Client: Which surface of the target, a DUF4440 domain-containing protein from Mycobacteriales, does this 63-residue minibinder cover?

The target sequence is: MDIEDEQDIAAVMTATTDLWRAHDMAAWGRYFTEDADFIAHSGLWWTSRRDNVEGHQDVPADVIAGKTHYTQQVESVAEVAPGVALVHTRWNWPDPEPGARDRAGVISYLLVQRDGRWLIRAAHNTRSR

The starting binder is: PPSEKYRRIAADTRAALQRRLGRDVSEEETYELLRSFGLETSADLVDFFVGGYSVEVLAAALR

Structure prediction before any mutation:
């Protein structure tokens, strides 16, 4: 995998993290393939971009407000086949309220290159706490 | 008594339930619904929604 591909993959991770924080789920969803698998840390499994976006859209305003604290860092990137990358991230979601618990986890992403763009084909999220 | 954050999330949930069901949903009915899903703290509520469950899951239980 060349350095331009590494930079493009990092940009995907940054963009989706920013869009998640902004709760722009339609724009966030455009970084997934139409048939992407997304497994949430609850075990819910969406099998399309549409279902994934809809599953994350309608949540209470207080939950949306808390998304501004979400961060995600890339831990590793590996090209496992031509135009196919395995990416692992760690995410953190602190709750600023007194006595609240912070949330954290790891996501495995499978990215595929289509028409010069890297898109998320699969994501599997697991909480570490 | 429920925390302020719990009450805020419950109020937003109640409003969304009313929109989806097309009827009034009382504050008490909302709290009873949330408790029936085991959602007793603000952390439970946040976990529920960030885990990918939406207000539609709750609304379906009232249909």
């Amino acid at each position: 995998m060349d350095i331009e591909d590494e930079q493009d993959i990092a940009a995907v991770m940054t963009a989706t993290t920013d869009l998640w924080r902004a709760h722009d789920m339609a724009a966030w969803g455009r970084y997934f393939t139409e048939d992407a698998d997304f497994i949430a840390h609850s075990g819910l499994w969406w099998t399309s971009r549409r279902d994934n976006v809809e599953g994350h859209q309608d949540v209470p305003a207080d939950v949306i407000a808390g998304k501004t604290h979400y961060t995600q860092q890339v831990e590793s990137v590996a090209e496992v086949a031509p135009g196919v990358a395995l990416v692992h991230t760690r995410w953190n979601w602190p709750d600023p309220e007194p006595g609240a618990r912070d949330r954290a986890g790891v996501i495995s992403y499978l990215l595929v290159q289509r028409d010069g763009r890297w898109l998320i084909r699969a994501a599997h999220n697991t909480r570490s706490r | 008594p429920p925390s302020e954050k719990y009450r805020r999330i419950a109020a937003d949930t109640r409003a969304a339930l009313q929109r989806r069901l097309g009827r009034d949903v009382s504050e008490e009915e909302t709290y009873e619904l949330l408790r029936s899903f085991g959602l007793e703290t603000s952390a439970d509520l946040v976990d529920f929604f960030v885990g990918g469950y939406s207000v539609e899951v709750l609304a379906a239980a009232l249909r």

Consultant: It covers a stretch from Asp58 to Val63, where acidic side chains flank the nonpolar Pro60, and a neighbouring area formed by His41, Ser42, Leu44, Trp93, Arg103 and Arg127. It also reaches a target loop carrying Asp95 and Glu97. All structures and binding effects here are computed, not measured. Each step modifies the best design so far, which I call the template.

Client: The first step combines Lys5Met in the binder's helix 1 with Gly51Glu in helix 3. What happens?

Consultant: The pair is predicted to be neutral, so the template stays. Lys5 forms a salt bridge with target Asp95 and lies against Glu97, whereas Met5 rests on Pro96. Gly51 hydrogen bonds through its backbone to target Ser42, while Glu51 bonds to His41. Gains and losses may roughly cancel.

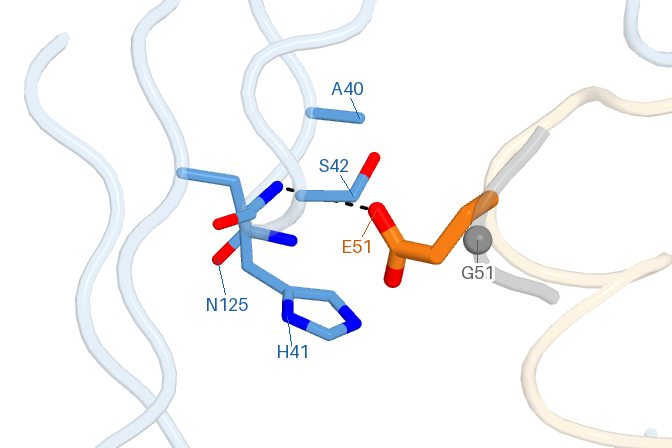
Gly51Glu beside target His41 and Ser42, with the old residue in gray, the new one in orange and target residues in blue. Dashes in these pictures mark polar contacts in a single prediction; some don't hold up in repeat predictions, and the text doesn't count them.

Client: What about Asp47Ile with Phe49Leu, both in helix 3?

Consultant: That is predicted to be strongly deleterious. In the template, Asp47 pairs with target Arg103 and Arg127, and Phe49 covers target Val59, Pro60 and Val63. The variant cannot be placed reliably, so I can only infer that removing the charge, shrinking the hydrophobic side chain, or both, is costly.

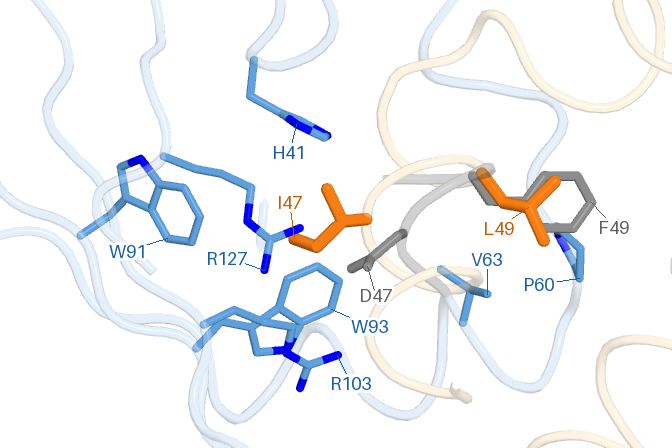
Asp47Ile and Phe49Leu with target Pro60, Val63, Arg103 and Arg127.

Client: And Lys5Glu with Gly51His?

Consultant: This step is predicted to be deleterious, and its binding geometry is uncertain. Glu5 would put a negative charge near target Asp95 and Glu97, where lysine is complementary. Repulsion is plausible, but histidine could also disturb the backbone bond from position 51 to target Ser42.

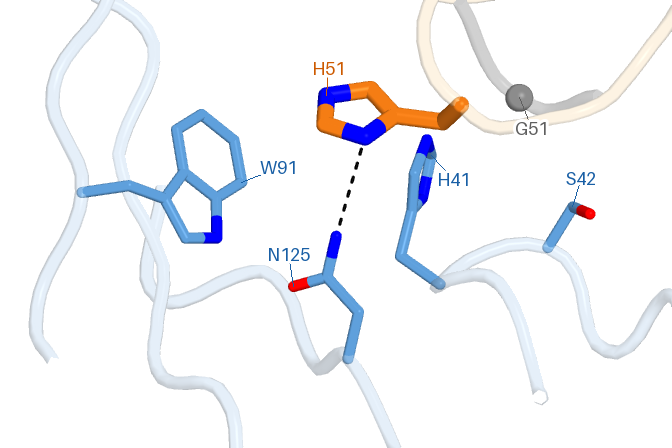
Gly51His near target His41, Ser42 and Trp91.

Client: Suppose Lys5Glu comes with Asp12Asn, also in helix 1.

Consultant: That too is predicted to be deleterious. Asp12 lies against target Pro60 and hydrogen bonds to the backbone of Ala61, and there is no dependable model of what asparagine does instead. Lys5Glu is common to this step and the previous one, which makes it a suspect without isolating it.

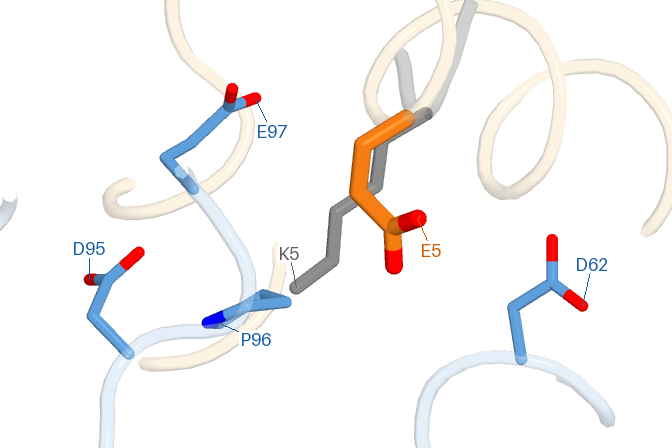
Lys5Glu with target Asp62, Asp95, Pro96 and Glu97.

Client: What comes of Arg8His in helix 1 with Val50Trp in helix 3?

Consultant: The effect is predicted to be neutral, and neither change is kept. Arg8 forms salt bridges with target Asp62 and Glu97, while His8 only grazes Asp62. Val50 touches just target Trp93, but Trp50 also reaches Trp20, His41, Tyr70, Trp91 and Arg103. Filling this aromatic pocket may offset the lost salt bridges, or neither change may matter much.

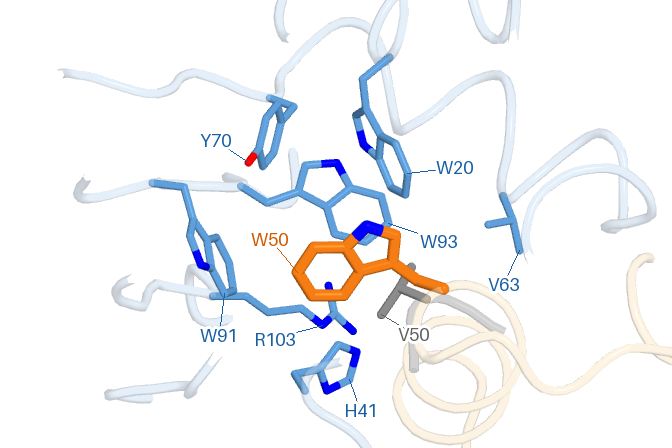
Val50Trp among target Trp20, His41, Tyr70, Trp91 and Trp93.

Client: How do Lys5His and Phe49Ile fare?

Consultant: They are predicted to be strongly deleterious, with no trustworthy arrangement of the complex. Histidine is mostly uncharged and would replace lysine poorly in the salt bridge to target Asp95. Isoleucine, shorter and branched, may not cover target Pro60 and Val63 as the phenyl ring does.

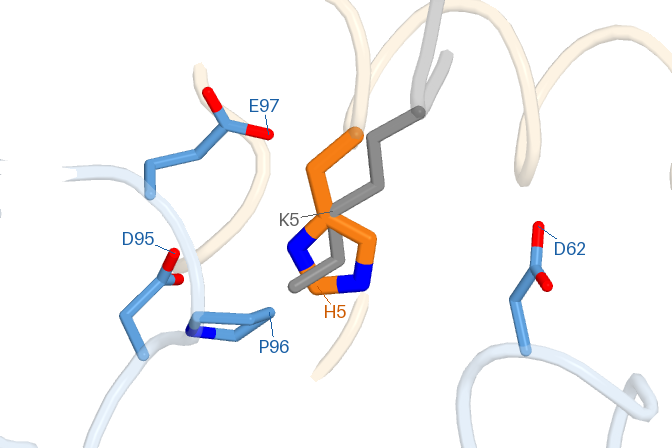
Lys5His near target Asp95, Pro96 and Glu97.

Client: And Asp12Ile with Phe49Leu?

Consultant: This pair is also predicted to be strongly deleterious, and its contacts are unclear. An isoleucine side chain cannot keep the hydrogen bond from Asp12 to target Ala61. Still, every replacement of Phe49 so far accompanies a large loss, suggesting that the target's nonpolar patch prefers the ring.

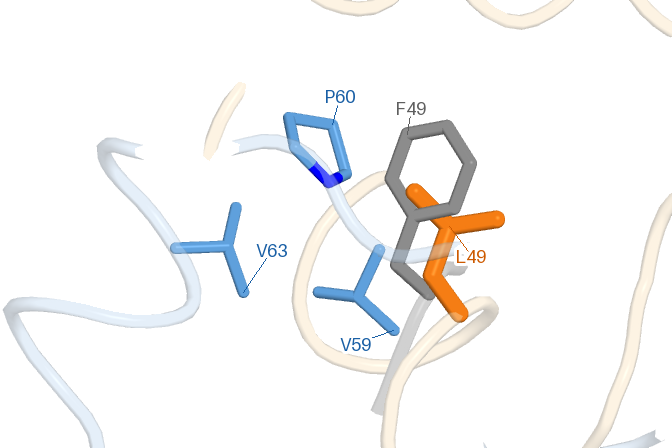
Phe49Leu with target Val59, Pro60 and Val63.

Client: Next is Val50Gln, with Val55Ile in helix 4.

Consultant: That is predicted to be strongly beneficial, and both changes enter the template. Gln50 keeps valine's contact with target Trp93 and adds a hydrogen bond from its backbone to His41. Where Val55 hardly reaches target Asp58, Ile55 lies against Asp58 and Pro60 and makes a backbone-to-backbone hydrogen bond with Asp58. The binder may now sit more snugly on both areas, though neither change can take the credit alone.

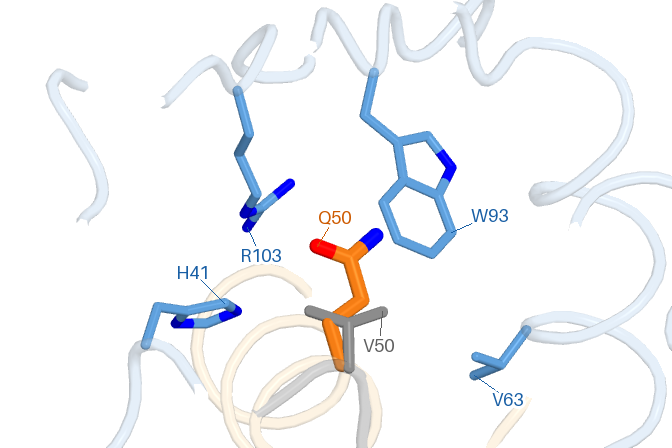
Val50Gln beside target His41, Trp93 and Arg103.

Client: What do Asp47Ser and Phe49Met do to that template?

Consultant: Together they are predicted to be strongly deleterious. Asp47 here forms salt bridges with target Arg101, Arg103 and Arg127, while Ser47 offers hydrogen bonds to the last two but no charge. Met49 retains target Pro60 and Val63 but loses Val59, and the binder shifts. A cluster of arginines probably prefers a carboxylate, although losing the ring may contribute.

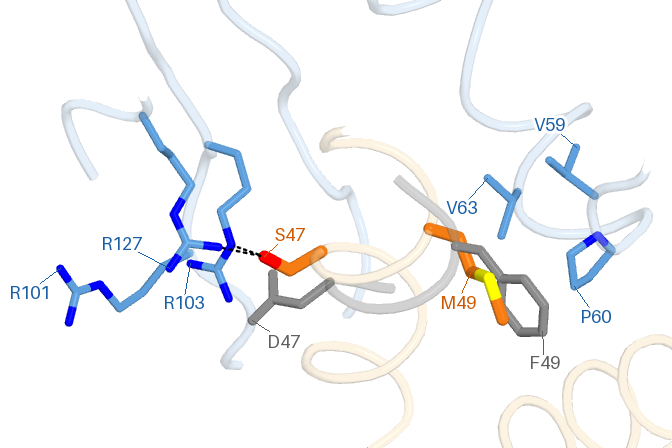
Asp47Ser and Phe49Met with target Val59, Pro60, Val63, Arg101, Arg103 and Arg127.

Client: How about Gly51Ser with Ile55Thr?

Consultant: The step is predicted to be strongly deleterious. Ser51 preserves glycine's backbone bond to target Ser42. Thr55 hydrogen bonds to target Asp58 but gives up isoleucine's packing against Asp58 and Pro60. That lost nonpolar contact is a likely cause, though a side chain at 51 may carry its own cost.

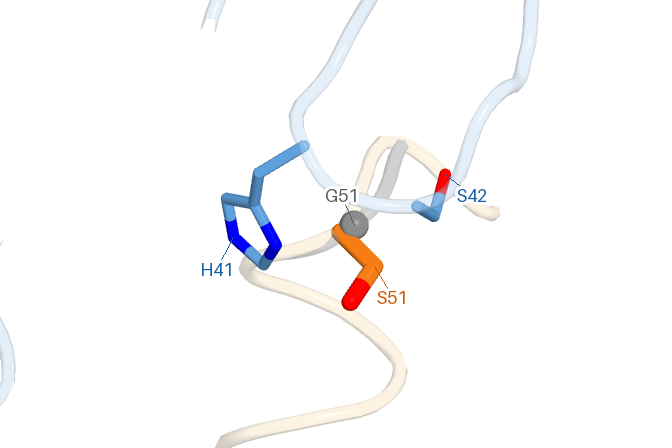
Gly51Ser next to target His41 and Ser42.

Client: And Gln50Arg with Tyr53Phe, in the loop after helix 3?

Consultant: These are predicted to be beneficial, and the template takes both. Like glutamine, Arg50 lies against target Trp93. It loses the bond to His41, but bonds to the Trp93 backbone and forms a salt bridge with Asp95. The ring at 53 moves from target Leu44 to Ser42. As the binder shifts, its Lys5 trades Asp95 for Glu97 as a partner, and its Arg19 pairs with target Asp58. Arginine seems suited to an aromatic surface with an acid at its edge, but its effect is not separated from that of Phe53.

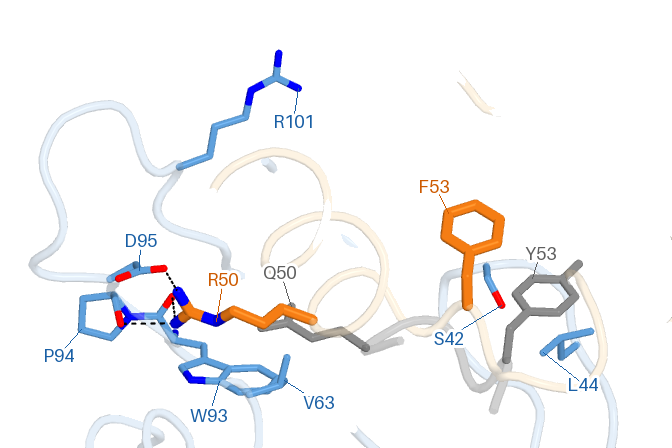
Gln50Arg and Tyr53Phe with target Ser42, Leu44, Trp93 and Asp95.

Client: What if Arg50Met is paired with Gly52Phe in that loop?

Consultant: The result is predicted to be deleterious. Met50 contacts target Trp91, Trp93 and Arg103 but lacks arginine's salt bridge and hydrogen bond. Phe52 keeps glycine's backbone bond to target Ser42 and adds packing against His41, Ser42 and Arg127. The extra packing apparently does not repay the lost polar contacts.

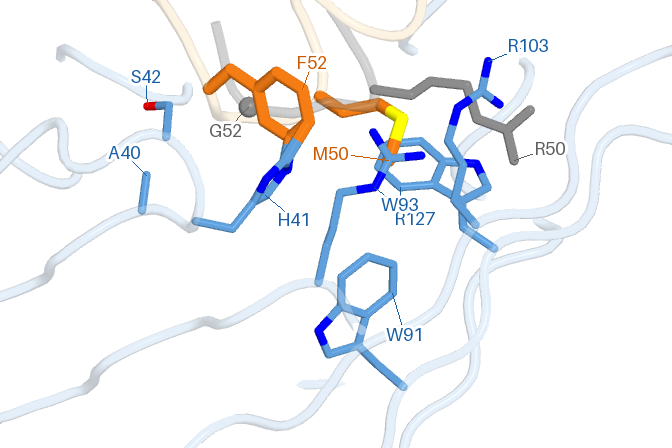
Arg50Met and Gly52Phe with target His41, Ser42, Trp91, Trp93 and Arg127.

Client: What about Arg8Lys, with Val57Leu in helix 4?

Consultant: That is predicted to be strongly deleterious, conservative as both changes are. Arg8 has a salt bridge with target Asp62, which the shorter Lys8 scarcely reaches. Val57 rests on target Leu44, whereas Leu57 finds no lasting contact. The binder's Arg20 also loses its salt bridge with target Asp58. Reach and shape seem to matter even when chemical class is preserved.

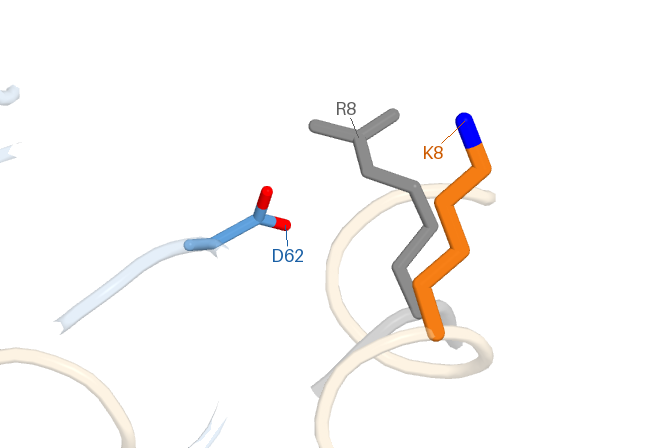
Arg8Lys with target Asp62.

Client: And Phe49Gln with Phe53Leu?

Consultant: This combination is predicted to be strongly deleterious. The template's rings lie on target Pro60 and Val63 from position 49, and on Ser42 from 53. The variant's placement is too uncertain to give new contacts, but polar glutamine is probably a poor match for the nonpolar patch.

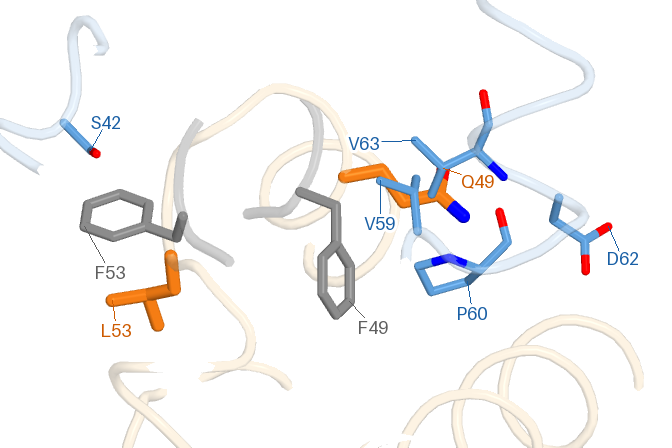
Phe49Gln and Phe53Leu, overlaid on the template's pose, with target Ser42, Pro60 and Val63.

Client: How does Arg50Trp do with Gly51Ala?

Consultant: It is predicted to be strongly deleterious. Trp50 again fills the aromatic pocket and hydrogen bonds to target His41, but the salt bridge from 50 to Asp95 is gone. The backbone bond from 51, made to target His41 in this template, moves to Ser42. The binder shifts, breaking its Lys5 and Arg19 salt bridges to target Glu97 and Asp58, though Lys5 regains Asp95. Added bulk at these adjacent positions may push it out of a better fit.

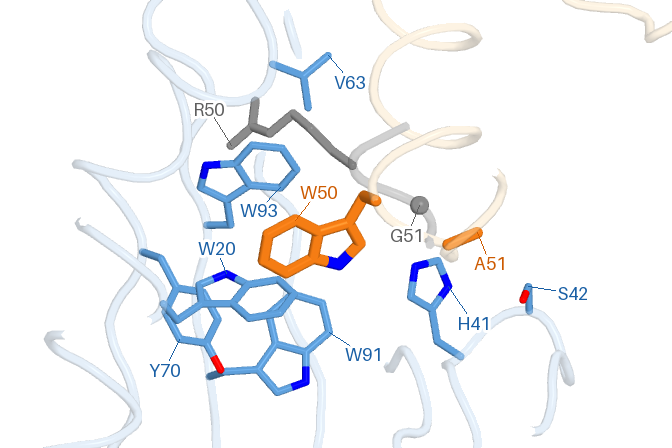
Arg50Trp and Gly51Ala with target Trp20, His41, Ser42, Tyr70, Trp91 and Trp93.

Client: And Arg50Gln with Gly51Lys?

Consultant: Again the outcome is predicted to be strongly deleterious. Gln50 keeps only the packing against target Trp93. Lys51 touches target His41 and bonds through its backbone to Ser42, but brings a positive charge close to Arg127. Since glutamine serves at 50 in an earlier template, that repulsion plausibly adds to the loss of arginine's contacts.

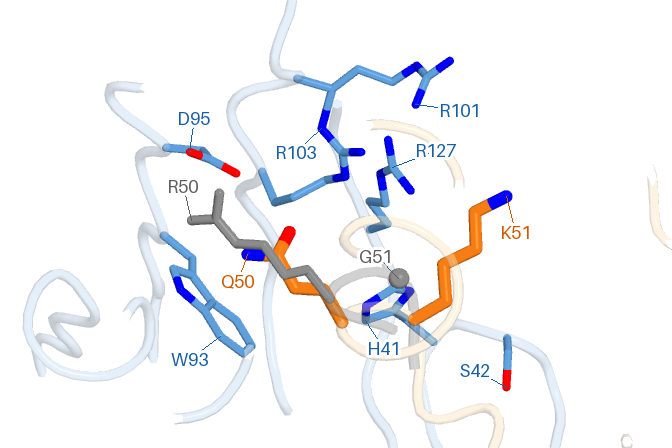
Arg50Gln and Gly51Lys with target His41, Ser42, Trp93, Asp95 and Arg127.

Client: What does Val57Asp do by itself?

Consultant: It is predicted to be beneficial and joins the template. Asp57 keeps valine's contact with target Leu44 and adds a hydrogen bond to Ser42. The binder's Glu56 now also touches Leu44, and the Gly51 backbone switches from target His41 to Arg127, while Arg20 loses its salt bridge with target Asp58. The gain belongs to this single change, probably because it adds a polar bond without sacrificing packing.

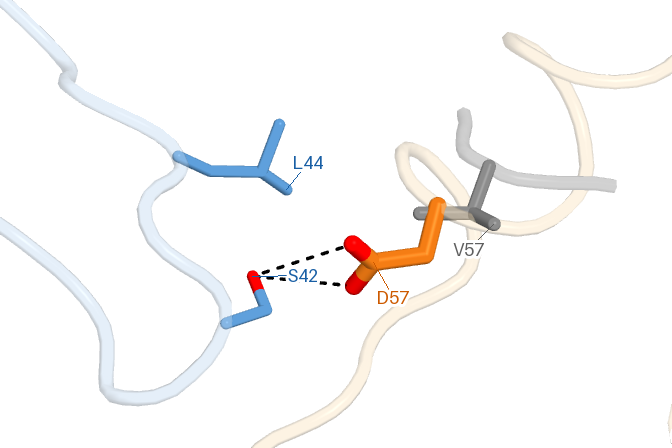
Val57Asp beside target Ser42 and Leu44.

Client: Which design comes out best overall?

Consultant: The one carrying Val50Arg, Tyr53Phe, Val55Ile and Val57Asp. That set is predicted to be strongly beneficial relative to the start, and its interface is modelled with confidence.

Its sequence is: PPSEKYRRIAADTRAALQRRLGRDVSEEETYELLRSFGLETSADLVDFFRGGFSIEDLAAALR

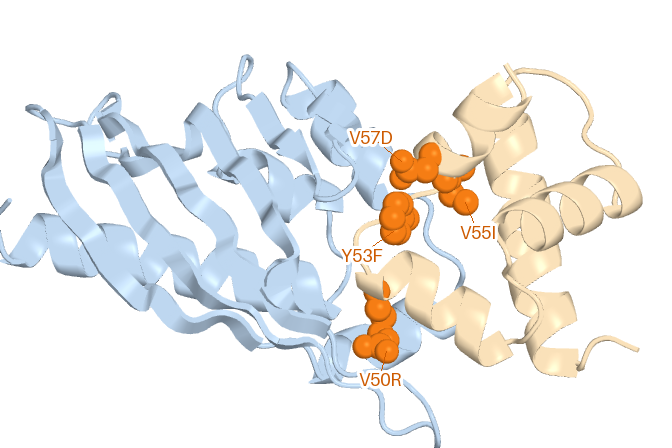
The final complex, with the target in pale blue, the binder in pale orange and the side chains that differ from the start as orange spheres.

Client: So what does this target want from a binder?

Consultant: The predictions favor phenylalanine at binder position 49, over target Pro60 and Val63, and an acid at 47, facing Arg103. At 50 they favor arginine, which lies along target Trp93 and reaches Asp95. Nearby they prefer glycine at 51, phenylalanine at 53 on target Ser42, isoleucine at 55 against Asp58, and aspartate at 57 by Ser42 and Leu44. In helix 1, Lys5, Arg8 and Arg19 meet target Glu97, Asp62 and Asp58, while Ile9 and Asp12 cover Pro60.

They disfavor losing the ring at 49 or the charge at 47, threonine at 55, and like charges such as glutamate at 5 or lysine at 51. Hydrophobic bulk at 50 brings no net gain in any pairing tried. Apart from Val57Asp, the changes come in pairs, so the preferences at individual positions remain inferences.